# Reshaping a nanobody against a fungal glutathione peroxidase

The nanobody covers a patch of loops and helices on a glutathione peroxidase from Agaricomycetes. A tyrosine-bearing loop leads into a helix that offers proline, tyrosine and methionine, while lysine, aspartate and arginine add charge to the site.

Target: MTRADIKERVDKIIEENKVAVFSKSYCPYCMKAKKLLQNNYSDVQTTVLELDTENDGAQIQDYLQEKSGQRTVPNIFIGQKHIGGSSDLADLENEGKLKALMA

Starting nanobody: QVQLQESGGGLEQPGGSLRLSCATSGVISSFSAVGWYRQAPGKQRELVATFYSDGSTYYADFVEGRFTISRDNAKNTVYLQMNGLRPEDTAVYYCHAVRGRLESGNETNYWGQGTQVTVSS

Predicted starting complex, target first:
Amino acid sequence: MTRADIKERVDKIIEENKVAVFSKSYCPYCMKAKKLLQNNYSDVQTTVLELDTENDGAQIQDYLQEKSGQRTVPNIFIGQKHIGGSSDLADLENEGKLKALMA
Amino acid sequence: QVQLQESGGGLEQPGGSLRLSCATSGVISSFSAVGWYRQAPGKQRELVATFYSDGSTYYADFVEGRFTISRDNAKNTVYLQMNGLRPEDTAVYYCHAVRGRLESGNETNYWGQGTQVTVSS
């Protein structure tokens, strides 16, 4: 895929889903983030893209770093806003702020 | 350069067993994760099981207790014992290893060539 195709794909995932998680299947922090969302927000429209299984996974990570400043996984967007990683998601949940972002 | 070599695939009947092996050219304990993915025709490659450097393991939900990952550090080999095989387990199985911190975005991934597992219907 071209760089323009990567941008279009990533931006569309972020725009069209309340929650977008860019993930790697083997990563325990990604598993933790996905489990939190599944357990507490299973009714929210969520898309997970597993970068380790994508042919262009590294190029997607490069674009995510350009877009958000974060290359690490999980890389989480809610309502098109960059949330961060697993600890950022957990902090928002523990502070009682995450539910409002899902509305 | 790390090299991964799978073996042990083949044809089996439903309910049967196979043991997959992955020989690594590096010290197996130096990997952050070593495990198995599979890819069925027309489907995306998916994680089956992983053995982490801290000794913990992960299994995908579809494993349903039928497969067991293990390793032999002295032989630099990781195994997947596959029991209770089903036709839907038919796929190419790939050995996979990761070097570096798993969340960093700079970790290195290594893949084997794959071994075919076919479970007849």
């Amino acid at each position: 895929m071209t760089r323009a195709d990567i941008k279009e794909r990533v931006d569309k995932i972020i725009e069209e889903n309340k929650v977008a998680v860019f993930s790697k299947s083997y990563c325990p922090y990604c598993m933790k983030a996905k489990k939190l969302l599944q357990n507490n927000y299973s009714d929210v429209q969520t898309t997970v893209l597993e970068l380790d299984t994508e042919n262009d996974g590294a190029q997607i990570q490069d674009y995510l770093q350009e877009k958000s400043g974060q290359r690490t996984v999980p890389n989480i967007f809610i309502g098109q806003k960059h949330i961060g990683g697993s600890s950022d998601l957990a902090d928002l949940e523990n502070e009682g702020k995450l539910k409002a972002l899902m509305a | 350069q790390v090299q991964l070599q799978e073996s042990g695939g083949g044809l089996e009947q439903p309910g049967g067993s196979l043991r997959l092996s992955c020989a690594t050219s590096g010290v197996i304990s130096s990997f952050s994760a070593v495990g198995w993915y599979r890819q069925a025709p027309g489907k995306q490659r998916e994680l089956v099981a992983t053995f982490y450097s801290d000794g913990s393991t992960y299994y995908a939900d579809f494993v349903e207790g039928r497969f067991t990952i293990s390793r032999d550090n002295a032989k630099n080999t990781v195994y997947l014992q596959m029991n209770g095989l089903r036709p839907e387990d038919t796929a190419v199985y790939y050995c996979h290893a990761v070097r570096g911190r798993l969340e960093s975005g700079n970790e290195t991934n290594y893949w084997g060539q794959g071994t075919q597992v076919t479970v007849s219907s």

Every structure and outcome here is computed, and none is measured. Numbering runs sequentially along each chain and follows no antibody scheme.

Initially, the binder's CDR3 loop gathers around target Tyr26, its CDR2 loop meets target Pro28 and Met31, and its framework Tyr37 hydrogen-bonds to target Asp52. Each round edits the running best, beginning with this design.

## Round 1: Tyr52 and Ser104

The binder takes glycine in place of Tyr52 and tyrosine in place of Ser104. Tyr52 hydrogen-bonds to the target's Tyr26 backbone and rests on its Pro28, while Ser104 grazes target Thr72.

The pair is predicted to impair binding. Neither new residue makes a lasting contact, and binder Glu103 loses target Tyr29 and Val73. Binder Ala33 and Thr50 now meet target Tyr26, apparently without making up for those losses.

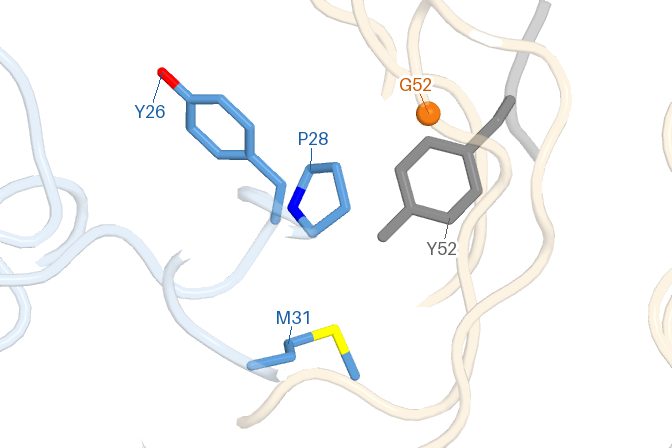
Glycine in place of Tyr52 near target Tyr26, Pro28 and Met31, with the old side chain gray, the new residue orange and the target blue. Throughout, dashed lines are the polar contacts of just the one model drawn; the text follows the consensus of the predictions, so the two can differ.

## Round 2: Leu102 and Ser104

Glutamine goes in place of Leu102, which lies against target Tyr26 and Pro28, and glycine in place of Ser104, beside target Thr72.

The modelled interaction gets much weaker, and no reliable binding arrangement emerges. A polar amide may suit those rings poorly, or glycine may loosen the loop.

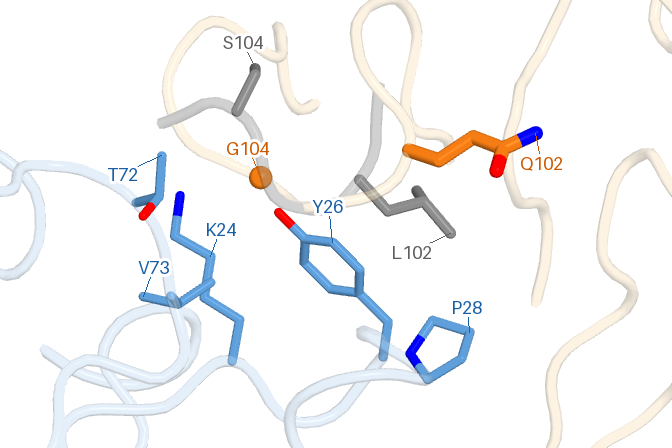
Glutamine in place of Leu102 and glycine in place of Ser104, overlaid on the earlier pose near target Tyr26, Pro28 and Thr72.

## Round 3: Asp54 and Ser56

CDR2 receives serine in place of Asp54 and glycine in place of Ser56. Neither original residue consistently touches the target.

These swaps are expected to enhance affinity, and both enter the running best. Their replacements make no stable contact either, so contacts do not explain the gain.

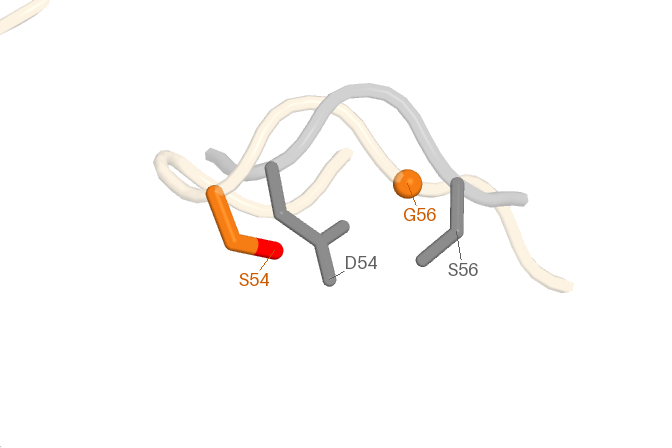
Serine in place of Asp54 and glycine in place of Ser56, with no target residue near enough to draw.

## Round 4: Tyr52 and Tyr58

This round puts isoleucine in place of Tyr52, the partner of target Tyr26 and Pro28, and histidine in place of Tyr58, which rests on target Met31.

The combination is predicted to be harmless but no help, and is not kept. The hydrogen bond disappears, yet Ile52 still covers target Pro28 and His58 target Met31. Preserved packing may suffice in this pairing.

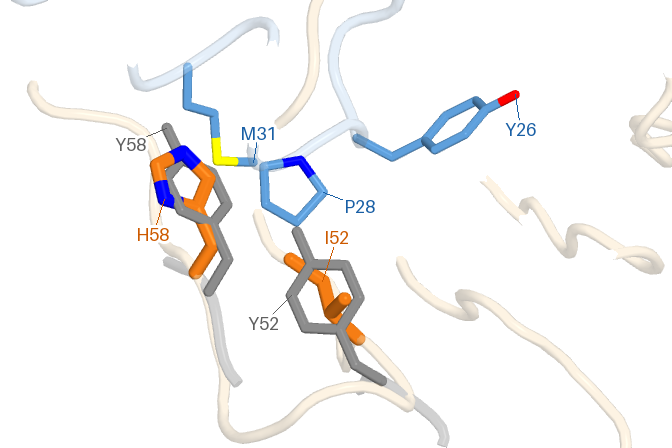
Isoleucine in place of Tyr52 and histidine in place of Tyr58, with target Tyr26, Pro28 and Met31.

## Round 5: Val98

CDR3 takes phenylalanine in place of Val98, which sits against target Tyr26.

This is predicted to diminish binding sharply. Phe98 lies instead on target Cys27, Pro28 and Tyr29, and the binder shifts, breaking its Tyr37 hydrogen bond to target Asp52. The ring is probably too large for valine's space.

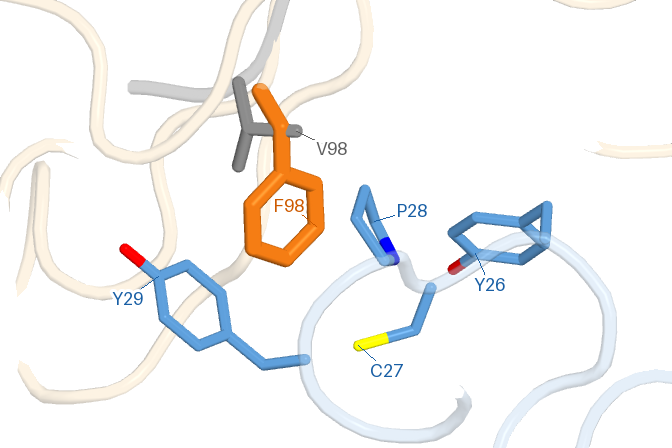
Phenylalanine in place of Val98 near target Tyr26 through Tyr29, with the old binder overlaid on the new pose.

## Round 6: Glu107

Proline goes in place of Glu107, which forms a salt bridge with target Lys24 and a hydrogen bond with target Tyr26.

Predicted binding is essentially unchanged, and glutamate stays. Pro107 only brushes those partners, but binder Gln44 gains hydrogen bonds to target Thr53 and Glu54, which may compensate.

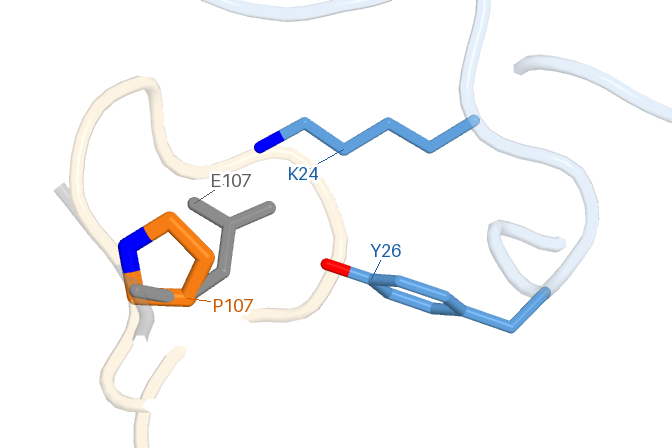
Proline in place of Glu107, with target Lys24 and Tyr26.

## Round 7: Leu102 and Glu107

The swaps are phenylalanine in place of Leu102, currently against target Tyr26, and aspartate in place of Glu107, the partner of target Lys24 and Tyr26.

Together they are expected to reduce affinity greatly. The binder cannot be placed with confidence. Added bulk or a shorter reach to the lysine could be responsible.

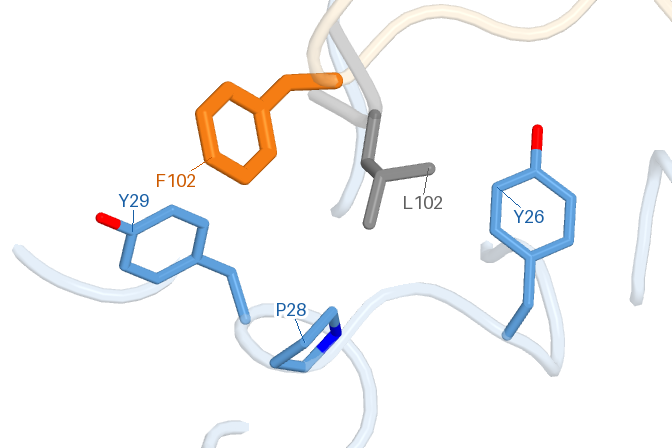
Phenylalanine in place of Leu102, overlaid on the earlier pose near target Tyr26, Pro28 and Tyr29.

## Round 8: Val98

Isoleucine in place of Val98 adds one carbon to a side chain touching target Tyr26.

The swap is predicted to be harmful. Ile98 keeps that contact, but binder Tyr37 loses its packing against target Ser25 and Thr53, while binder Gln44 engages that threonine. Even a little extra bulk seems to change how the framework sits.

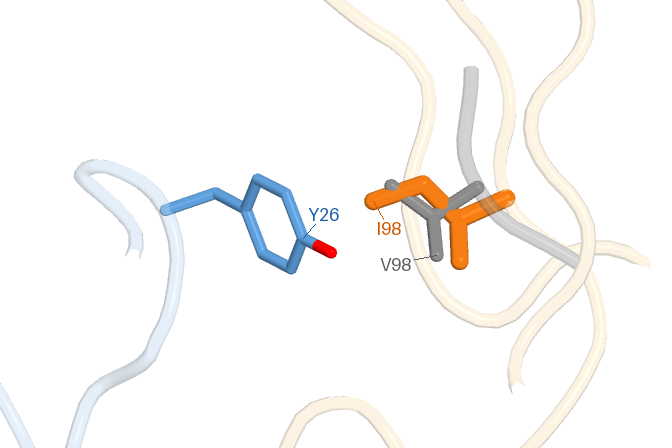
Isoleucine in place of Val98, with target Tyr26.

## Round 9: Tyr58 and Val98

The binder receives tryptophan in place of Tyr58, on target Met31, and leucine in place of Val98, on target Tyr26.

The modelled interaction becomes far weaker. Trp58 spans target Met31 and Lys35, Leu98 moves to target Tyr29, and the shifted binder loses framework contacts with target Thr53. Crowding at position 98 would fit earlier rounds, though tryptophan may contribute.

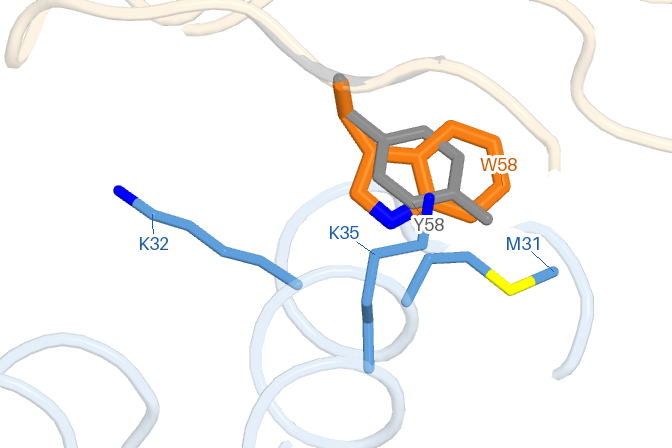
Tryptophan in place of Tyr58 near target Met31, Lys32 and Lys35, with the old binder overlaid on the new pose.

## Round 10: Leu102 and Asn106

Isoleucine goes in place of Leu102, against target Tyr26, and phenylalanine in place of Asn106, which skims target Arg71.

The pair is predicted to boost binding and joins the running best. Ile102 touches target Tyr26 and Cys27, while Phe106 lies against target Arg71. Aromatic rings pair well with arginine's flat, charged group, but either swap could supply the gain.

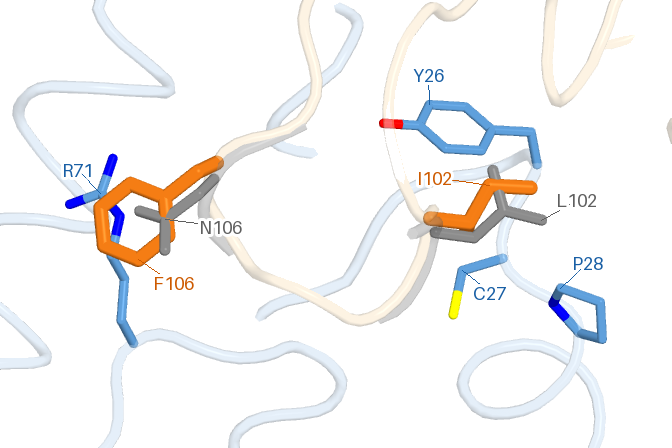
Isoleucine in place of Leu102 and phenylalanine in place of Asn106, with target Tyr26, Cys27, Pro28 and Arg71.

## Round 11: Phe106

Next comes proline in place of Phe106, the ring on target Arg71.

This is expected to reduce affinity severely, and the binder's position becomes uncertain. Proline removes the ring and constrains the backbone, and either effect might unsettle CDR3.

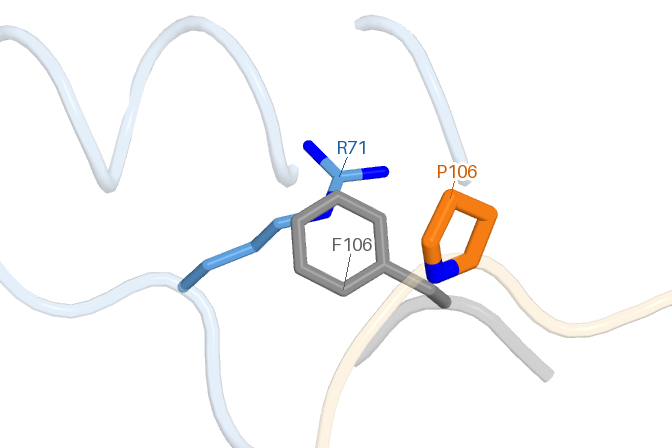
Proline in place of Phe106, overlaid on the earlier pose beside target Arg71.

## Round 12: Val98 and Gly105

CDR3 takes methionine in place of Val98, on target Tyr26, and aspartate in place of Gly105, whose backbone hydrogen-bonds to target Arg71.

The swaps are predicted to be very harmful. Asp105 forms a salt bridge with that arginine, but the binder docks differently, with Met98 on target Pro28. The new charge pair apparently cannot offset the altered fit.

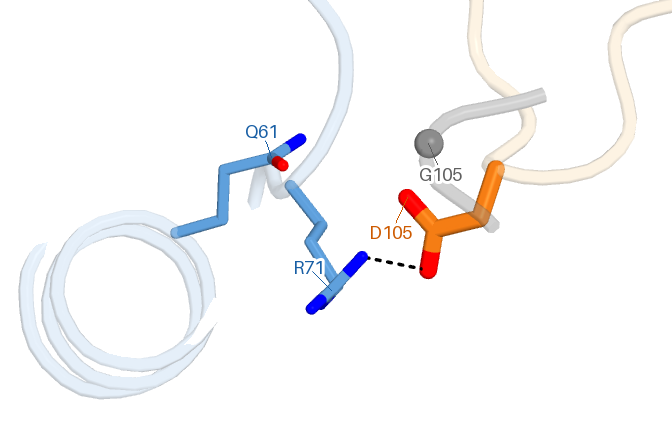
Aspartate in place of Gly105, with target Gln61 and Arg71.

## Round 13: Glu107

Proline in place of Glu107 returns, now alongside binder Ile102 and Phe106. The glutamate still bonds to target Lys24 and Tyr26.

Here the swap is predicted to impair binding greatly. Pro107 again scarcely reaches either partner, framework packing on target Ser25 and Thr53 is lost, and the binder Gln44 bonds of round 6 are not gained. Tolerance for a swap appears to depend on the surrounding loop.

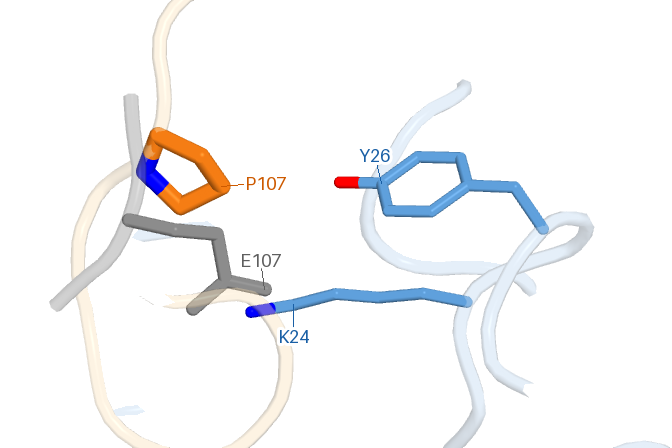
Proline in place of Glu107, beside target Lys24 and Tyr26.

## Round 14: Tyr52 and Ile102

Phenylalanine goes in place of Tyr52, which bonds to the target's Tyr26 backbone, and leucine in place of Ile102, which touches target Tyr26 and Cys27.

The modelled interaction weakens markedly. Phe52 retains packing on target Pro28 but lacks the bonding hydroxyl, Leu102 misses target Cys27, and framework contacts with target Thr53 drop away. Any of these losses could matter.

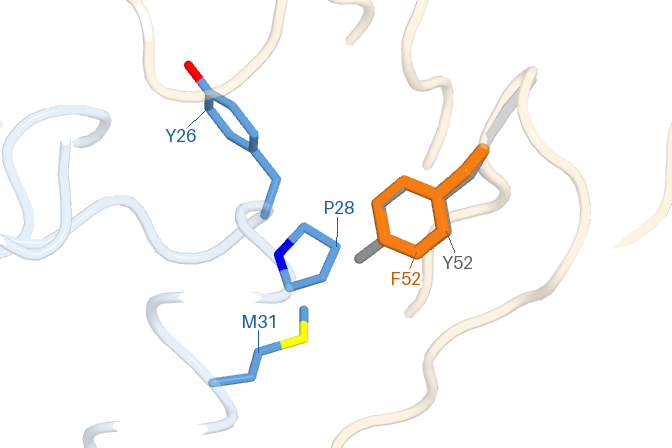
Phenylalanine in place of Tyr52, with target Tyr26, Pro28 and Met31.

## Round 15: Phe106

Tyrosine in place of Phe106 adds a hydroxyl to the ring against target Arg71.

Expected affinity stays about level, so phenylalanine remains. Tyr106 makes the same contact, suggesting that the ring is what counts.

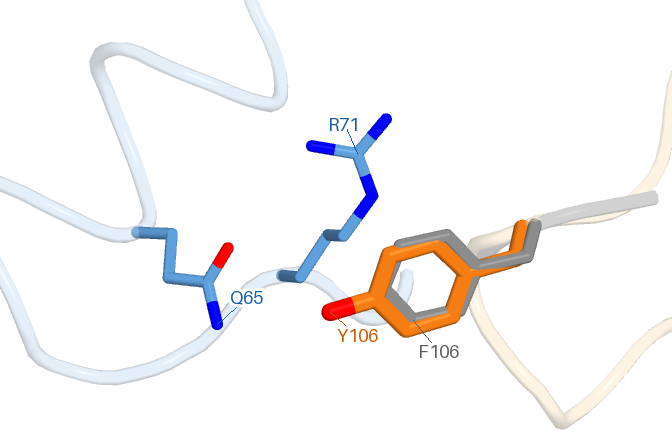
Tyrosine in place of Phe106, with target Gln65 and Arg71.

## Round 16: Ser32

CDR1 receives tyrosine in place of Ser32, which has no lasting contact with the target.

The swap is predicted to improve binding and is carried forward. Tyr32 settles against target Tyr26, and binder Ile102 trades target Tyr26 and Cys27 for Tyr29, which binder Glu103 releases. Binder Gly105 and Asn109 also gain target Gln61 and Asp52, respectively. Both the aromatic contact and the rearranged CDR3 plausibly help.

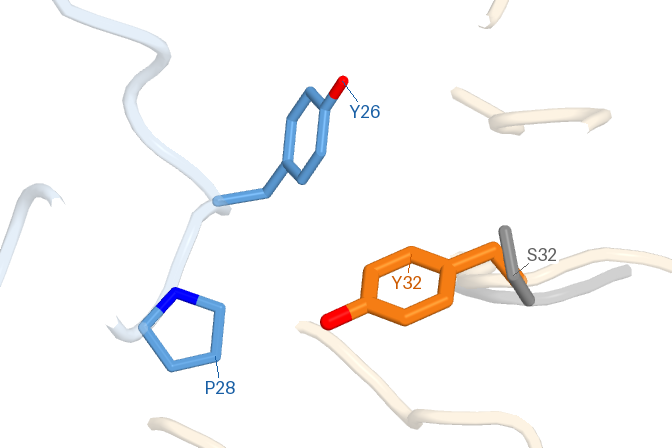
Tyrosine in place of Ser32, with target Tyr26 and Pro28.

## Round 17: Tyr52 and Tyr58

This round puts aspartate in place of Tyr52, the partner of target Tyr26 and Pro28, and tryptophan in place of Tyr58, on target Met31.

The pair is predicted to diminish binding steeply. Trp58 keeps the methionine contact, but the binder's new aspartate finds no stable partner, and its Tyr37 loses packing against target Asp52. A short, charged side chain is probably poor cover for the target's proline.

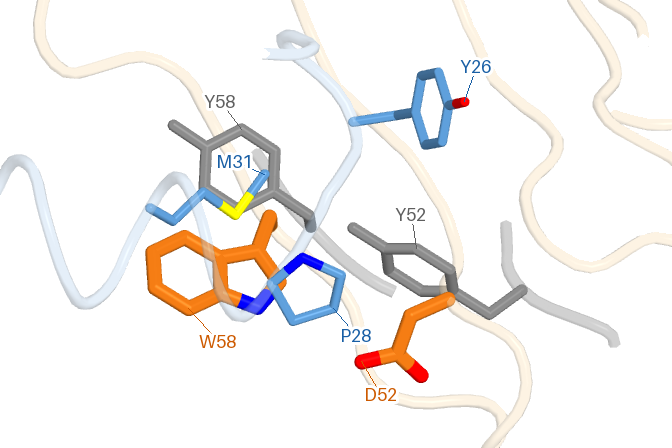
Aspartate in place of Tyr52 and tryptophan in place of Tyr58, with target Tyr26, Pro28 and Met31.

## Round 18: Tyr52 and Val98

The binder takes phenylalanine in place of Tyr52 and leucine in place of Val98. Both original residues contact target Tyr26.

Predicted affinity falls a long way, with no trustworthy arrangement to inspect. Removing a hydrogen bond while adding bulk beside the same target residue may be too disruptive.

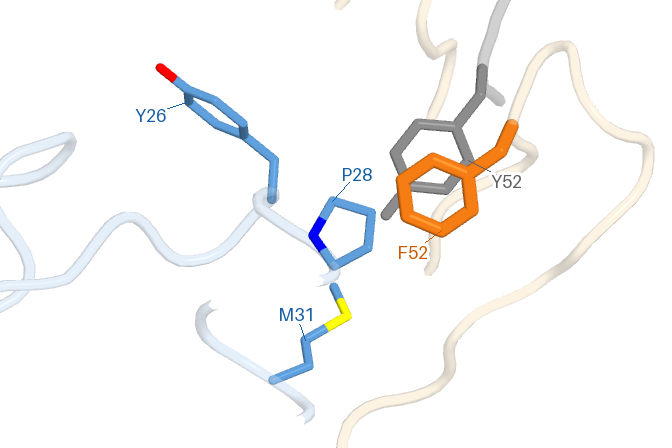
Phenylalanine in place of Tyr52, overlaid on the earlier pose near target Tyr26, Pro28 and Met31.

## Round 19: Ile102

Glycine goes in place of Ile102, which now rests on target Tyr29.

The swap is predicted to be highly harmful. Gly102 merely grazes target Thr72, although binder Glu107 gains packing against target Lys24. Lost nonpolar contact and a floppier loop are likely causes.

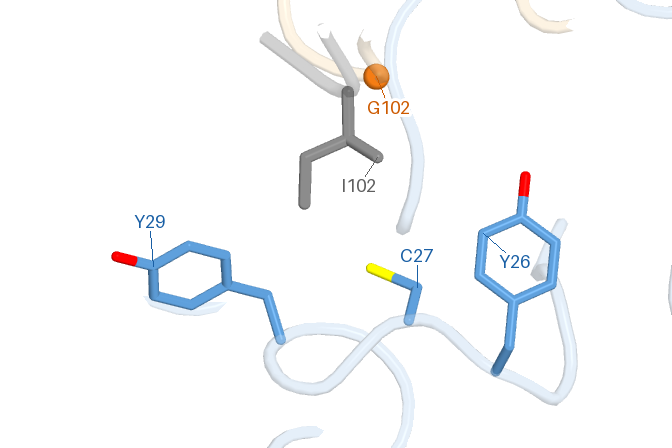
Glycine in place of Ile102, with target Tyr26, Cys27 and Tyr29.

## What this target wants from a binder

The best design overall: QVQLQESGGGLEQPGGSLRLSCATSGVISSFYAVGWYRQAPGKQRELVATFYSSGGTYYADFVEGRFTISRDNAKNTVYLQMNGLRPEDTAVYYCHAVRGRIESGFETNYWGQGTQVTVSS

It carries Tyr32, Ser54, Gly56, Ile102 and Phe106 from rounds 3, 10 and 16. Its interface is modelled with confidence, and it is predicted to bind far better than the starting nanobody.

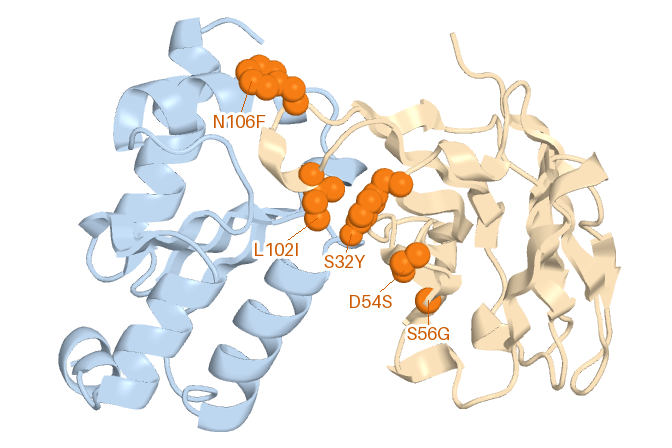
The whole final complex, with the target pale blue, the binder pale orange and side chains that differ from the start as orange spheres.

The predictions favor surrounding target Tyr26 with binder Tyr32, Leu47, His96 and a compact Val98. Along the neighbouring helix, they favor binder Tyr52 on target Pro28, Tyr58 on target Met31 and nonpolar Ile102 on target Tyr29. Tyr52 also bonds to the target's backbone, though isoleucine there, paired with His58, fares about as well.

For the target's charged residues, the preferred binder offers Gly105 and an aromatic ring at 106 to Arg71, glutamate at 107 to Lys24, and framework Tyr37 to Asp52. Binder Ser54 and Gly56 are favored as a pair despite lacking stable contacts.

The predictions argue against enlarging binder Val98, stripping position 102 to glycine, or putting proline at 106 or, in the final loop, at 107. Glycine, aspartate and phenylalanine at binder position 52 also look risky, though each appears only alongside another swap. New contacts that come with a displaced binder are not expected to repay what is lost.